# A nanobody against an iron-containing alcohol dehydrogenase-like domain

The target, an Fe-containing alcohol dehydrogenase-like C-terminal domain from a marine sediment metagenome: MLLGSLLAGMALGEAGVGAVHALAHVLGGRHGVGHGVANALFLPYVMAFNRIGCREKYAKVASLLGERVEGLSLDRASLAAVEAVRTLSDDLGIPQRLSDLGIPEDSLDLMAETSMQTQGRILANNPRVVSLSDAKRILREAY

The starting nanobody: DVQLQASGGGSVQAGGSLRLSCVASQNLDDPFSEGWYRQVPGSQRERVALIRISGPLYAGSVEGRFTISRDNAKNSIYLQMNNLKPEDSAVYYCRASSVGVYWGQGTQVTVSS

A model of the two together, with the target as the first chain:
């Protein structure tokens, strides 16, 4: 359960995981989901959100995860990182969608609001600023 | 929302061939991967074949026998399954991944000895 979080921490650095931790904390607090599972579930969705500011780093992550990125544009190589993390998480049996955990769709907006209200210090560590609408979008995409 | 419609399953004798199709209801912007998983009752769903950004990926058990392809004009992916074996019997699911993850309904493949 902690392998996905460890690999993300090693490859992305501490600043690359702020929104993951913020959303995972709220998911755990509201719905009893273990922190390792919650972090692993949110990681590819948050990476997709952060990617535009992290393309070079993400291309390195893709290579470290075994993806052959030679010949790809930096943009495409960075997308390969997101898919590689998702594939690893999927291979480890981590649920890939919030609906797979039985999370009610009508709780997503409250989760986003709670994250913005209670996780501000952690969210500030995210490399991209997260607005309420961004948090809502991330949760809907993960649903 | 994106809906995936899988088809092409059926019954076939060992050594035979089938071609699975999966049609998406809408274009996906910037897909990360598209492909096929399969599941035998009581087991976890396993990856069979993906078209990834860095190239196709096959499970070792199907490599050389299965071929995944995409027709962008039809928003479709295909799985050509040759030299089928009884252990290939499963429900096959297509999956598309962009930022979100979308699954098709399964199509049954049954290979008799």
């Amino acid at each position: 359960m902690l392998l996905g979080s460890l690999l993300a921490g090693m490859a992305l650095g501490e600043a690359g995981v702020g929104a993951v931790h913020a959303l995972a904390h709220v998911l755990g607090g509201r719905h009893g989901v273990g922190h390792g599972v919650a972090n692993a579930l949110f990681l590819p969705y948050v990476m997709a959100f952060n990617r535009i500011g992290c393309r070079e780093k993400y291309a390195k992550v893709a290579s470290l995860l075994g993806e052959r990125v030679e010949g790809l544009s930096l943009d495409r190589a960075s997308l390969a990182a997101v898919e590689a993390v998702r594939t690893l998480s999927d291979d480890l049996g981590i649920p890939q969608r919030l609906s797979d955990l039985g999370i009610p769709e009508d709780s997503l907006d409250l989760m986003a609001e709670t994250s913005m209200q209670t996780q501000g210090r952690i969210l500030a560590n995210n490399p991209r600023v997260v607005s309420l609408s961004d948090a809502k979008r991330i949760l809907r995409e993960a649903y | 929302d994106v809906q995936l419609q899988a088809s092409g399953g059926g019954s076939v004798q060992a050594g035979g061939s089938l071609r699975l199709s999966c049609v998406a209801s809408q274009n996906l912007d910037d897909p990360f991967s598209e492909g096929w998983y399969r599941q035998v009752p009581g087991s976890q769903r396993e990856r069979v074949a993906l078209i990834r950004i860095s190239g196709p990926l096959y499970a070792g058990s199907v490599e050389g026998r299965f071929t995944i392809s995409r027709d962008n004009a039809k928003n479709s992916i295909y799985l050509q399954m040759n030299n089928l074996k009884p252990e290939d019997s499963a429900v096959y699911y297509c999956r598309a991944s962009s930022v979100g993850v979308y699954w098709g309904q399964g199509t049954q493949v049954t290979v008799s000895s």

The site centers on a target helix carrying Leu79, Glu83, Arg86, Asp90 and Asp91, with Glu67 and Glu141 nearby. The nanobody meets it with its three binding loops, CDR1 to CDR3, and with framework residues Tyr37 and Arg47. Numbering is sequential along each chain, not by an antibody scheme.

All structures and outcomes here come from computed models of the interface, not from measurements. Each round edits the parent, the best design up to that point.

## The CDR3 loop

Does changing the binder's Gly100 to Ser improve predicted binding?

Yes, it is an improvement, and Ser100 carries forward. Glycine only grazes the target's Tyr45, Arg86 and Glu141, whereas serine hydrogen-bonds to the backbone of Glu141. That bond probably outweighs the contact lost between binder Val99 and target Ala48.

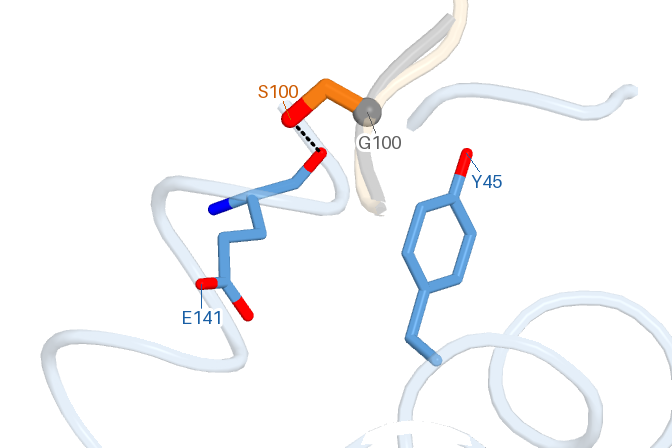
Gly100 to Ser near target Tyr45 and Glu141, with the old side chain gray, the new one orange and target residues blue. Throughout, dashed lines are the polar contacts of just the one model drawn; only those that persist from model to model count as bonds in the text.

Is the predicted effect of Ser97 to Lys enhancing, neutral or detrimental?

Strongly detrimental, so the parent stays. The binder's Ser97 hydrogen-bonds to target Glu83 and Arg86. With lysine, the nanobody takes a different pose and the new side chain lies against target Gln96. A long, positive residue may fit poorly beside Arg86.

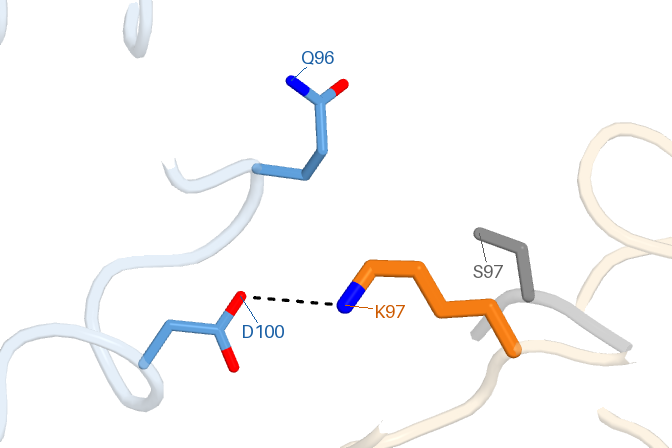
Ser97 to Lys near target Gln96 and Asp100, with the old binder laid onto the new pose.

Do Val99 to Met and Ser100 to Lys together weaken modelled binding?

No, it looks about the same, and neither edit is kept. Both binder residues touch target Glu141, and Met99 reaches Ala48, but the hydrogen bonds to Arg86 and the Glu141 backbone disappear. Gains elsewhere may compensate, including a salt bridge from binder Arg95 to target Glu83.

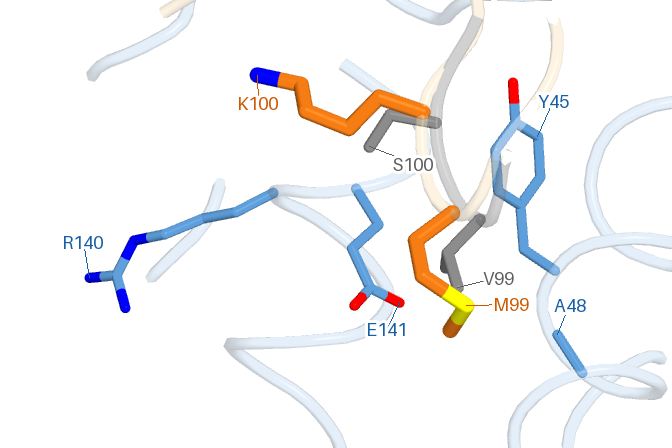
Val99 to Met and Ser100 to Lys among target Tyr45, Ala48, Arg140 and Glu141.

Is the nanobody expected to be a worse binder than the parent after Val99 to Thr?

Yes, it is predicted to bind worse, and valine stays. Threonine still touches target Glu141, but the backbone hydrogen bond to Arg86 is lost. The methionine variant lacks that bond too, yet reaches Ala48 and gains a salt bridge elsewhere. Threonine, valine-shaped but more polar, seems to offer less in return.

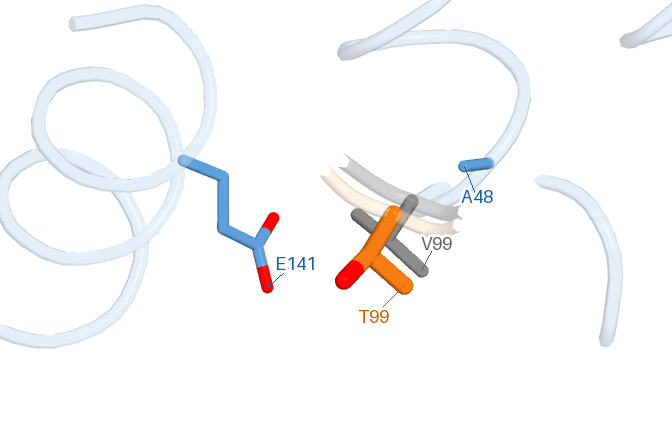
Val99 to Thr beside target Ala48 and Glu141.

## CDR2 and its partners across the interface

Does the variant with Ser33 to Ala and Arg52 to Lys improve predicted binding?

No, it is neither better nor worse, and the parent stands. Binder Ala33 still touches target Glu83 but has no hydroxyl to bond with it. Lys52 keeps the salt bridge to target Glu67 and also rests against Glu83, suggesting that either positive residue can serve here.

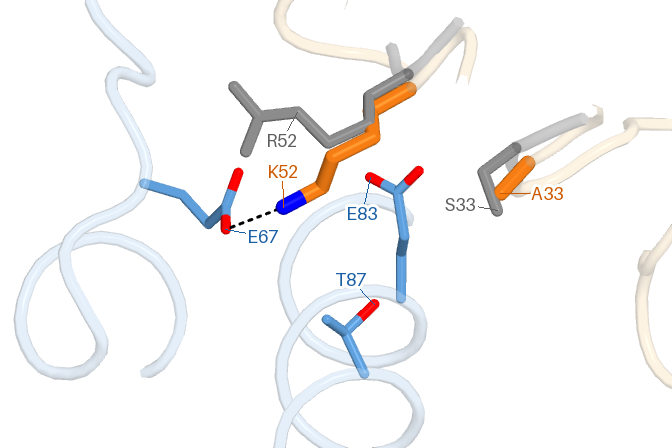
Arg52 to Lys and Ser33 to Ala near target Glu67, Glu83 and Thr87.

How do Ser54 to Arg and Arg95 to Gln affect predicted affinity: enhancing, neutral or detrimental?

The pair is strongly detrimental and is dropped. The model cannot place this variant reliably. In the parent, binder Ser54 hydrogen-bonds to target Glu67, while binder Arg95 sits near the like-charged Arg86. Bulk at 54 or the loss of charge near the acidic helix could be responsible.

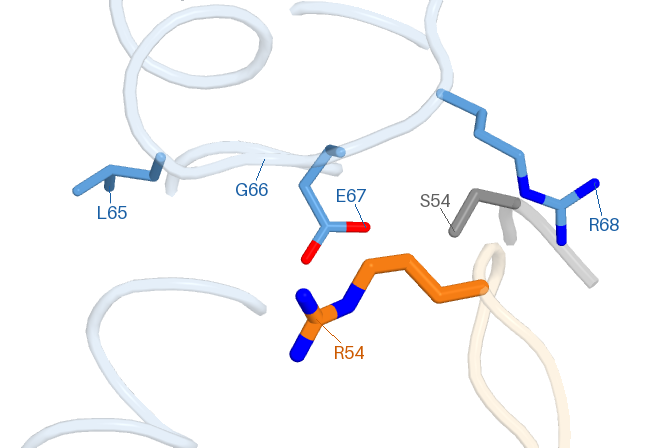
Ser54 to Arg beside target Leu65, Gly66, Glu67 and Arg68.

Do Ser54 to Thr and Ser98 to Leu weaken modelled binding?

No, they strengthen it in the model, and both join the parent. Thr54 preserves the hydrogen bond to target Glu67, and Leu98 preserves the backbone bond to Arg86. Elsewhere, binder Tyr37, Arg52 and Val99 settle against target Asp90, Glu83 and Ala48, respectively, and Arg95 no longer crowds Arg86. The gain may come from better overall seating, but neither edit can be credited alone.

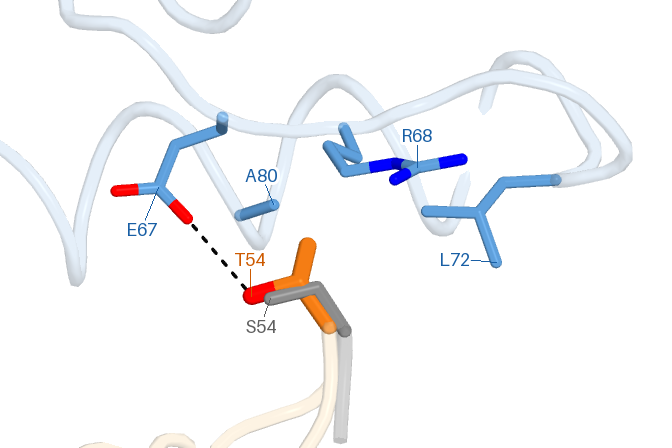
Ser54 to Thr near target Glu67, Arg68, Leu72 and Ala80.

Is predicted binding worse than the parent's after Thr54 to Lys and Arg95 to Tyr?

Yes, far worse, and both are discarded. No dependable pose emerges. The edits remove the hydroxyl that bonds to target Glu67 and the arginine that forms salt bridges with target Glu83 and Asp90. Positions 54 and 95 again change together, so their effects remain entangled.

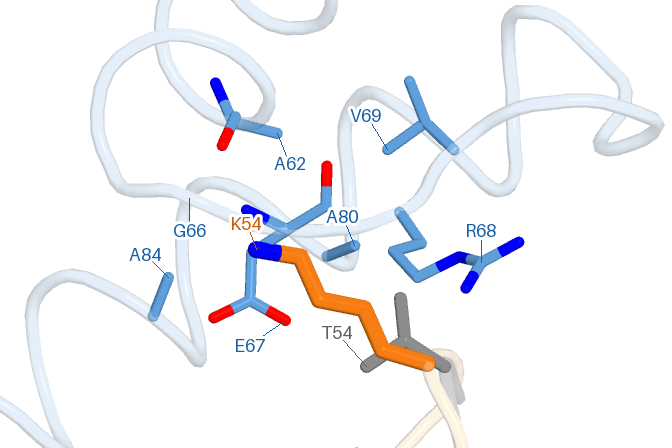
Thr54 to Lys near target Glu67, Arg68, Val69 and Ala80, with the variant laid onto the earlier design's pose.

Does Thr54 to Met represent an improvement in predicted binding?

No, it is a regression, and threonine stays. Methionine nestles among target Arg68, Val69, Leu72 and Ala80 but gives up the hydrogen bond to Glu67. Binder Ser33 also loses its bond to Glu83. A small hydroxyl side chain appears to be worth more here than extra nonpolar contact.

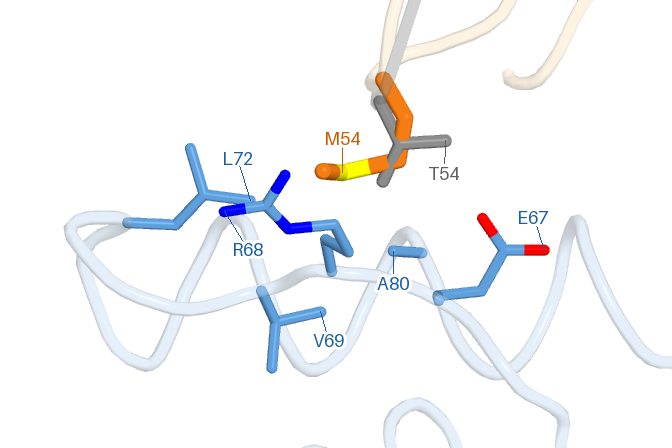
Thr54 to Met among target Glu67, Arg68, Val69, Leu72 and Ala80.

Are Arg52 to Tyr and Ser97 to Gly enhancing, neutral or detrimental in the model?

Strongly detrimental, leaving the parent unchanged. The variant's position on the target is uncertain. Tyrosine cannot reproduce the salt bridge from binder Arg52 to target Glu67, and glycine lacks the hydroxyl of Ser97, which bonds to target Arg86. Either loss could matter.

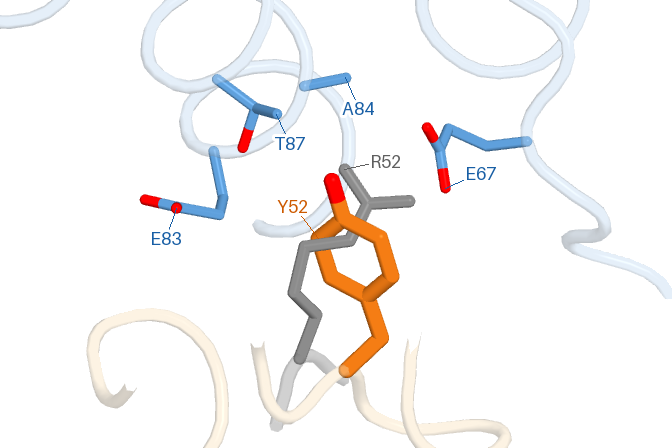
Arg52 to Tyr near target Glu67, Glu83, Ala84 and Thr87, with the variant laid onto the earlier design's pose.

## Along the central helix and its edges

Do Ser97 to Asp and Leu98 to Tyr weaken predicted binding?

Yes, they do, and neither is kept. Binder Asp97 forms a salt bridge with target Arg86, but Tyr98 loses the backbone bond to it and finds no stable partner. Binder Arg95 is again close to Arg86, while Ser33 loses its bond to Glu83 and Tyr37 its packing against Asp90. These costs seem to outweigh the new charge pair.

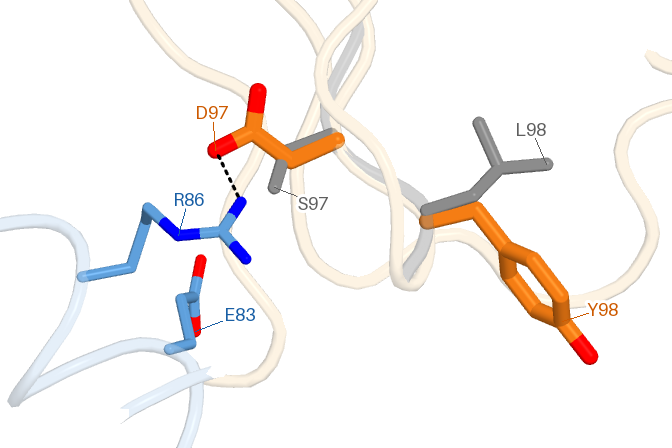
Ser97 to Asp and Leu98 to Tyr beside target Glu83 and Arg86.

Is the nanobody expected to bind worse than the parent after Pro31 to Leu and Ile53 to Val?

No, it is predicted to bind better, and both edits carry forward. Pro31 has no lasting target contact, whereas Leu31 lies against target Arg76 and Leu79. Val53 keeps isoleucine's contacts with those residues, adds Ala80 and Glu83, and makes a backbone hydrogen bond to Glu83. Binder Phe32 loses its hold on the helix, but together the new side chains appear to cover this partly nonpolar patch better.

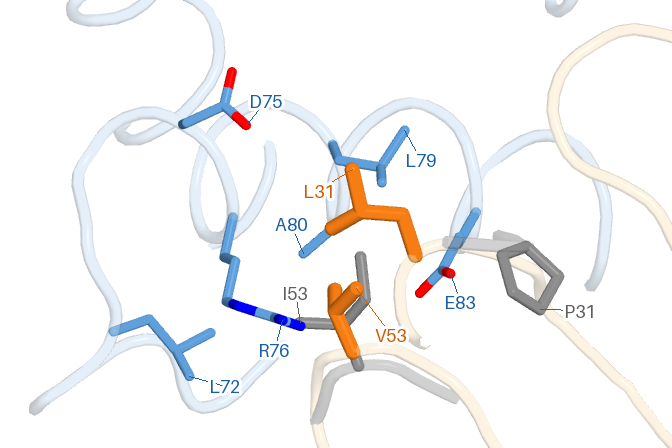
Ile53 to Val and Pro31 to Leu against target Arg76, Leu79, Ala80 and Glu83.

Does the variant with Ser33 to Ala and Ser100 to Asp improve predicted binding?

No, it is a large regression with no trustworthy pose, and the parent stays. Binder Ser33 only brushes target Glu83 here, and alanine was tolerated in an earlier pair. Suspicion therefore falls on Asp100, which puts a negative charge where serine bonds to the backbone of the acidic Glu141, though this edit is not tested alone.

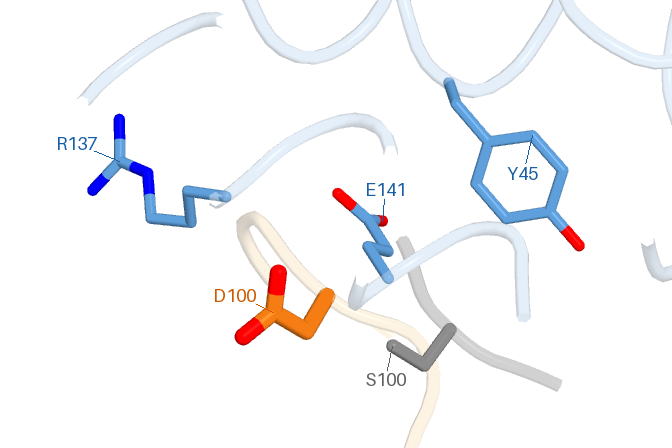
Ser100 to Asp near target Tyr45, Arg137 and Glu141.

Is the predicted effect of Arg52 to Ser enhancing, neutral or detrimental?

Strongly detrimental, so arginine stays. Binder Arg52 forms a salt bridge with target Glu67, leans on Glu83 and hydrogen-bonds to Thr87. Serine hardly reaches the glutamates, and neighboring Val53 and Thr54 lose their contacts with Leu79 and Glu67. Given the earlier tolerance for lysine, length and positive charge seem to be what count.

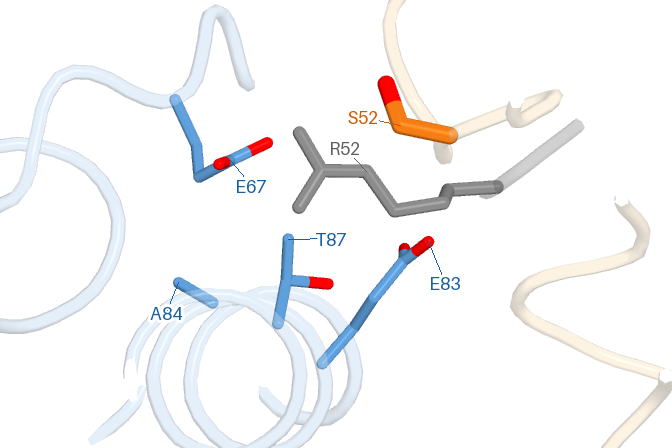
Arg52 to Ser near target Glu67, Glu83, Ala84 and Thr87.

Do Leu31 to Ile and Val101 to Ile weaken modelled binding?

Yes, they do, and the parent is retained. Binder Ile31 loses leucine's contacts with target Arg76 and Leu79, although Phe32 returns to the helix. Ile101 keeps valine's contacts with target Arg86 and Arg97 and adds Gln96. The loss at 31 is the likelier cause, perhaps because isoleucine branches closer to the backbone, but the pair leaves this open.

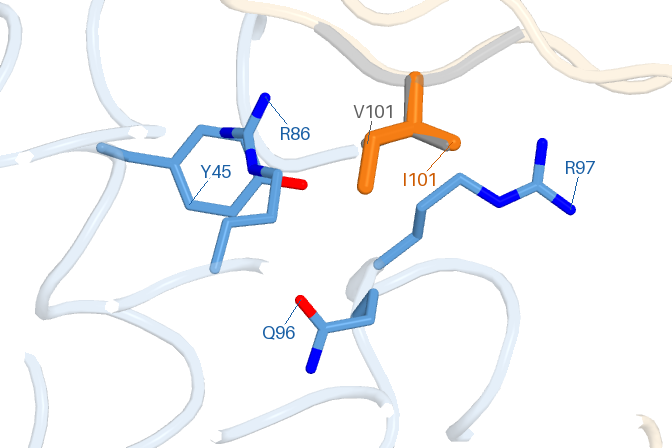
Val101 to Ile among target Tyr45, Arg86, Gln96 and Arg97.

## What this target wants from a binder

The best design overall carries Pro31 to Leu, Ile53 to Val, Ser54 to Thr, Ser98 to Leu and Gly100 to Ser. It is predicted to bind far better than the start, with a confidently modelled interface.

Its sequence: DVQLQASGGGSVQAGGSLRLSCVASQNLDDLFSEGWYRQVPGSQRERVALIRVTGPLYAGSVEGRFTISRDNAKNSIYLQMNNLKPEDSAVYYCRASLVSVYWGQGTQVTVSS

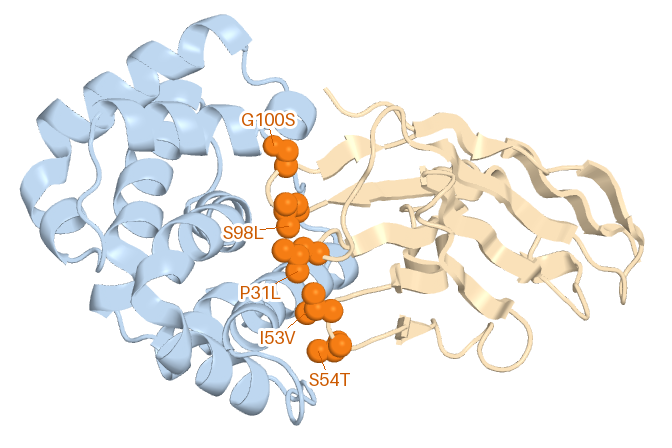
The whole final complex, with the target pale blue, the binder pale orange and side chains that differ from the start as orange spheres.

The predictions favor positive side chains facing the target's acidic residues, above all a long one at binder position 52 for Glu67. Binder Arg47 pairs with target Asp91, and Arg95 and Tyr37 hold Asp90. In the other direction, binder Asp30 pairs with target Arg76.

They also favor small hydroxyl side chains at binder positions 54 and 100, for Glu67 and the Glu141 backbone. Nonpolar residues complete the interface: Leu31 and Val53 over target Arg76 and Leu79, Val99 by Ala48, and Val101 against Arg86 and Arg97. Serine remains the safest choice at binder position 97, since every variant replacing it fares worse.

The models argue against serine at 52, methionine at 54, lysine at 97 and threonine at 99. On the weaker evidence of paired edits, they also discourage removing Arg95, placing a long positive residue at 54 or putting an acid at 100.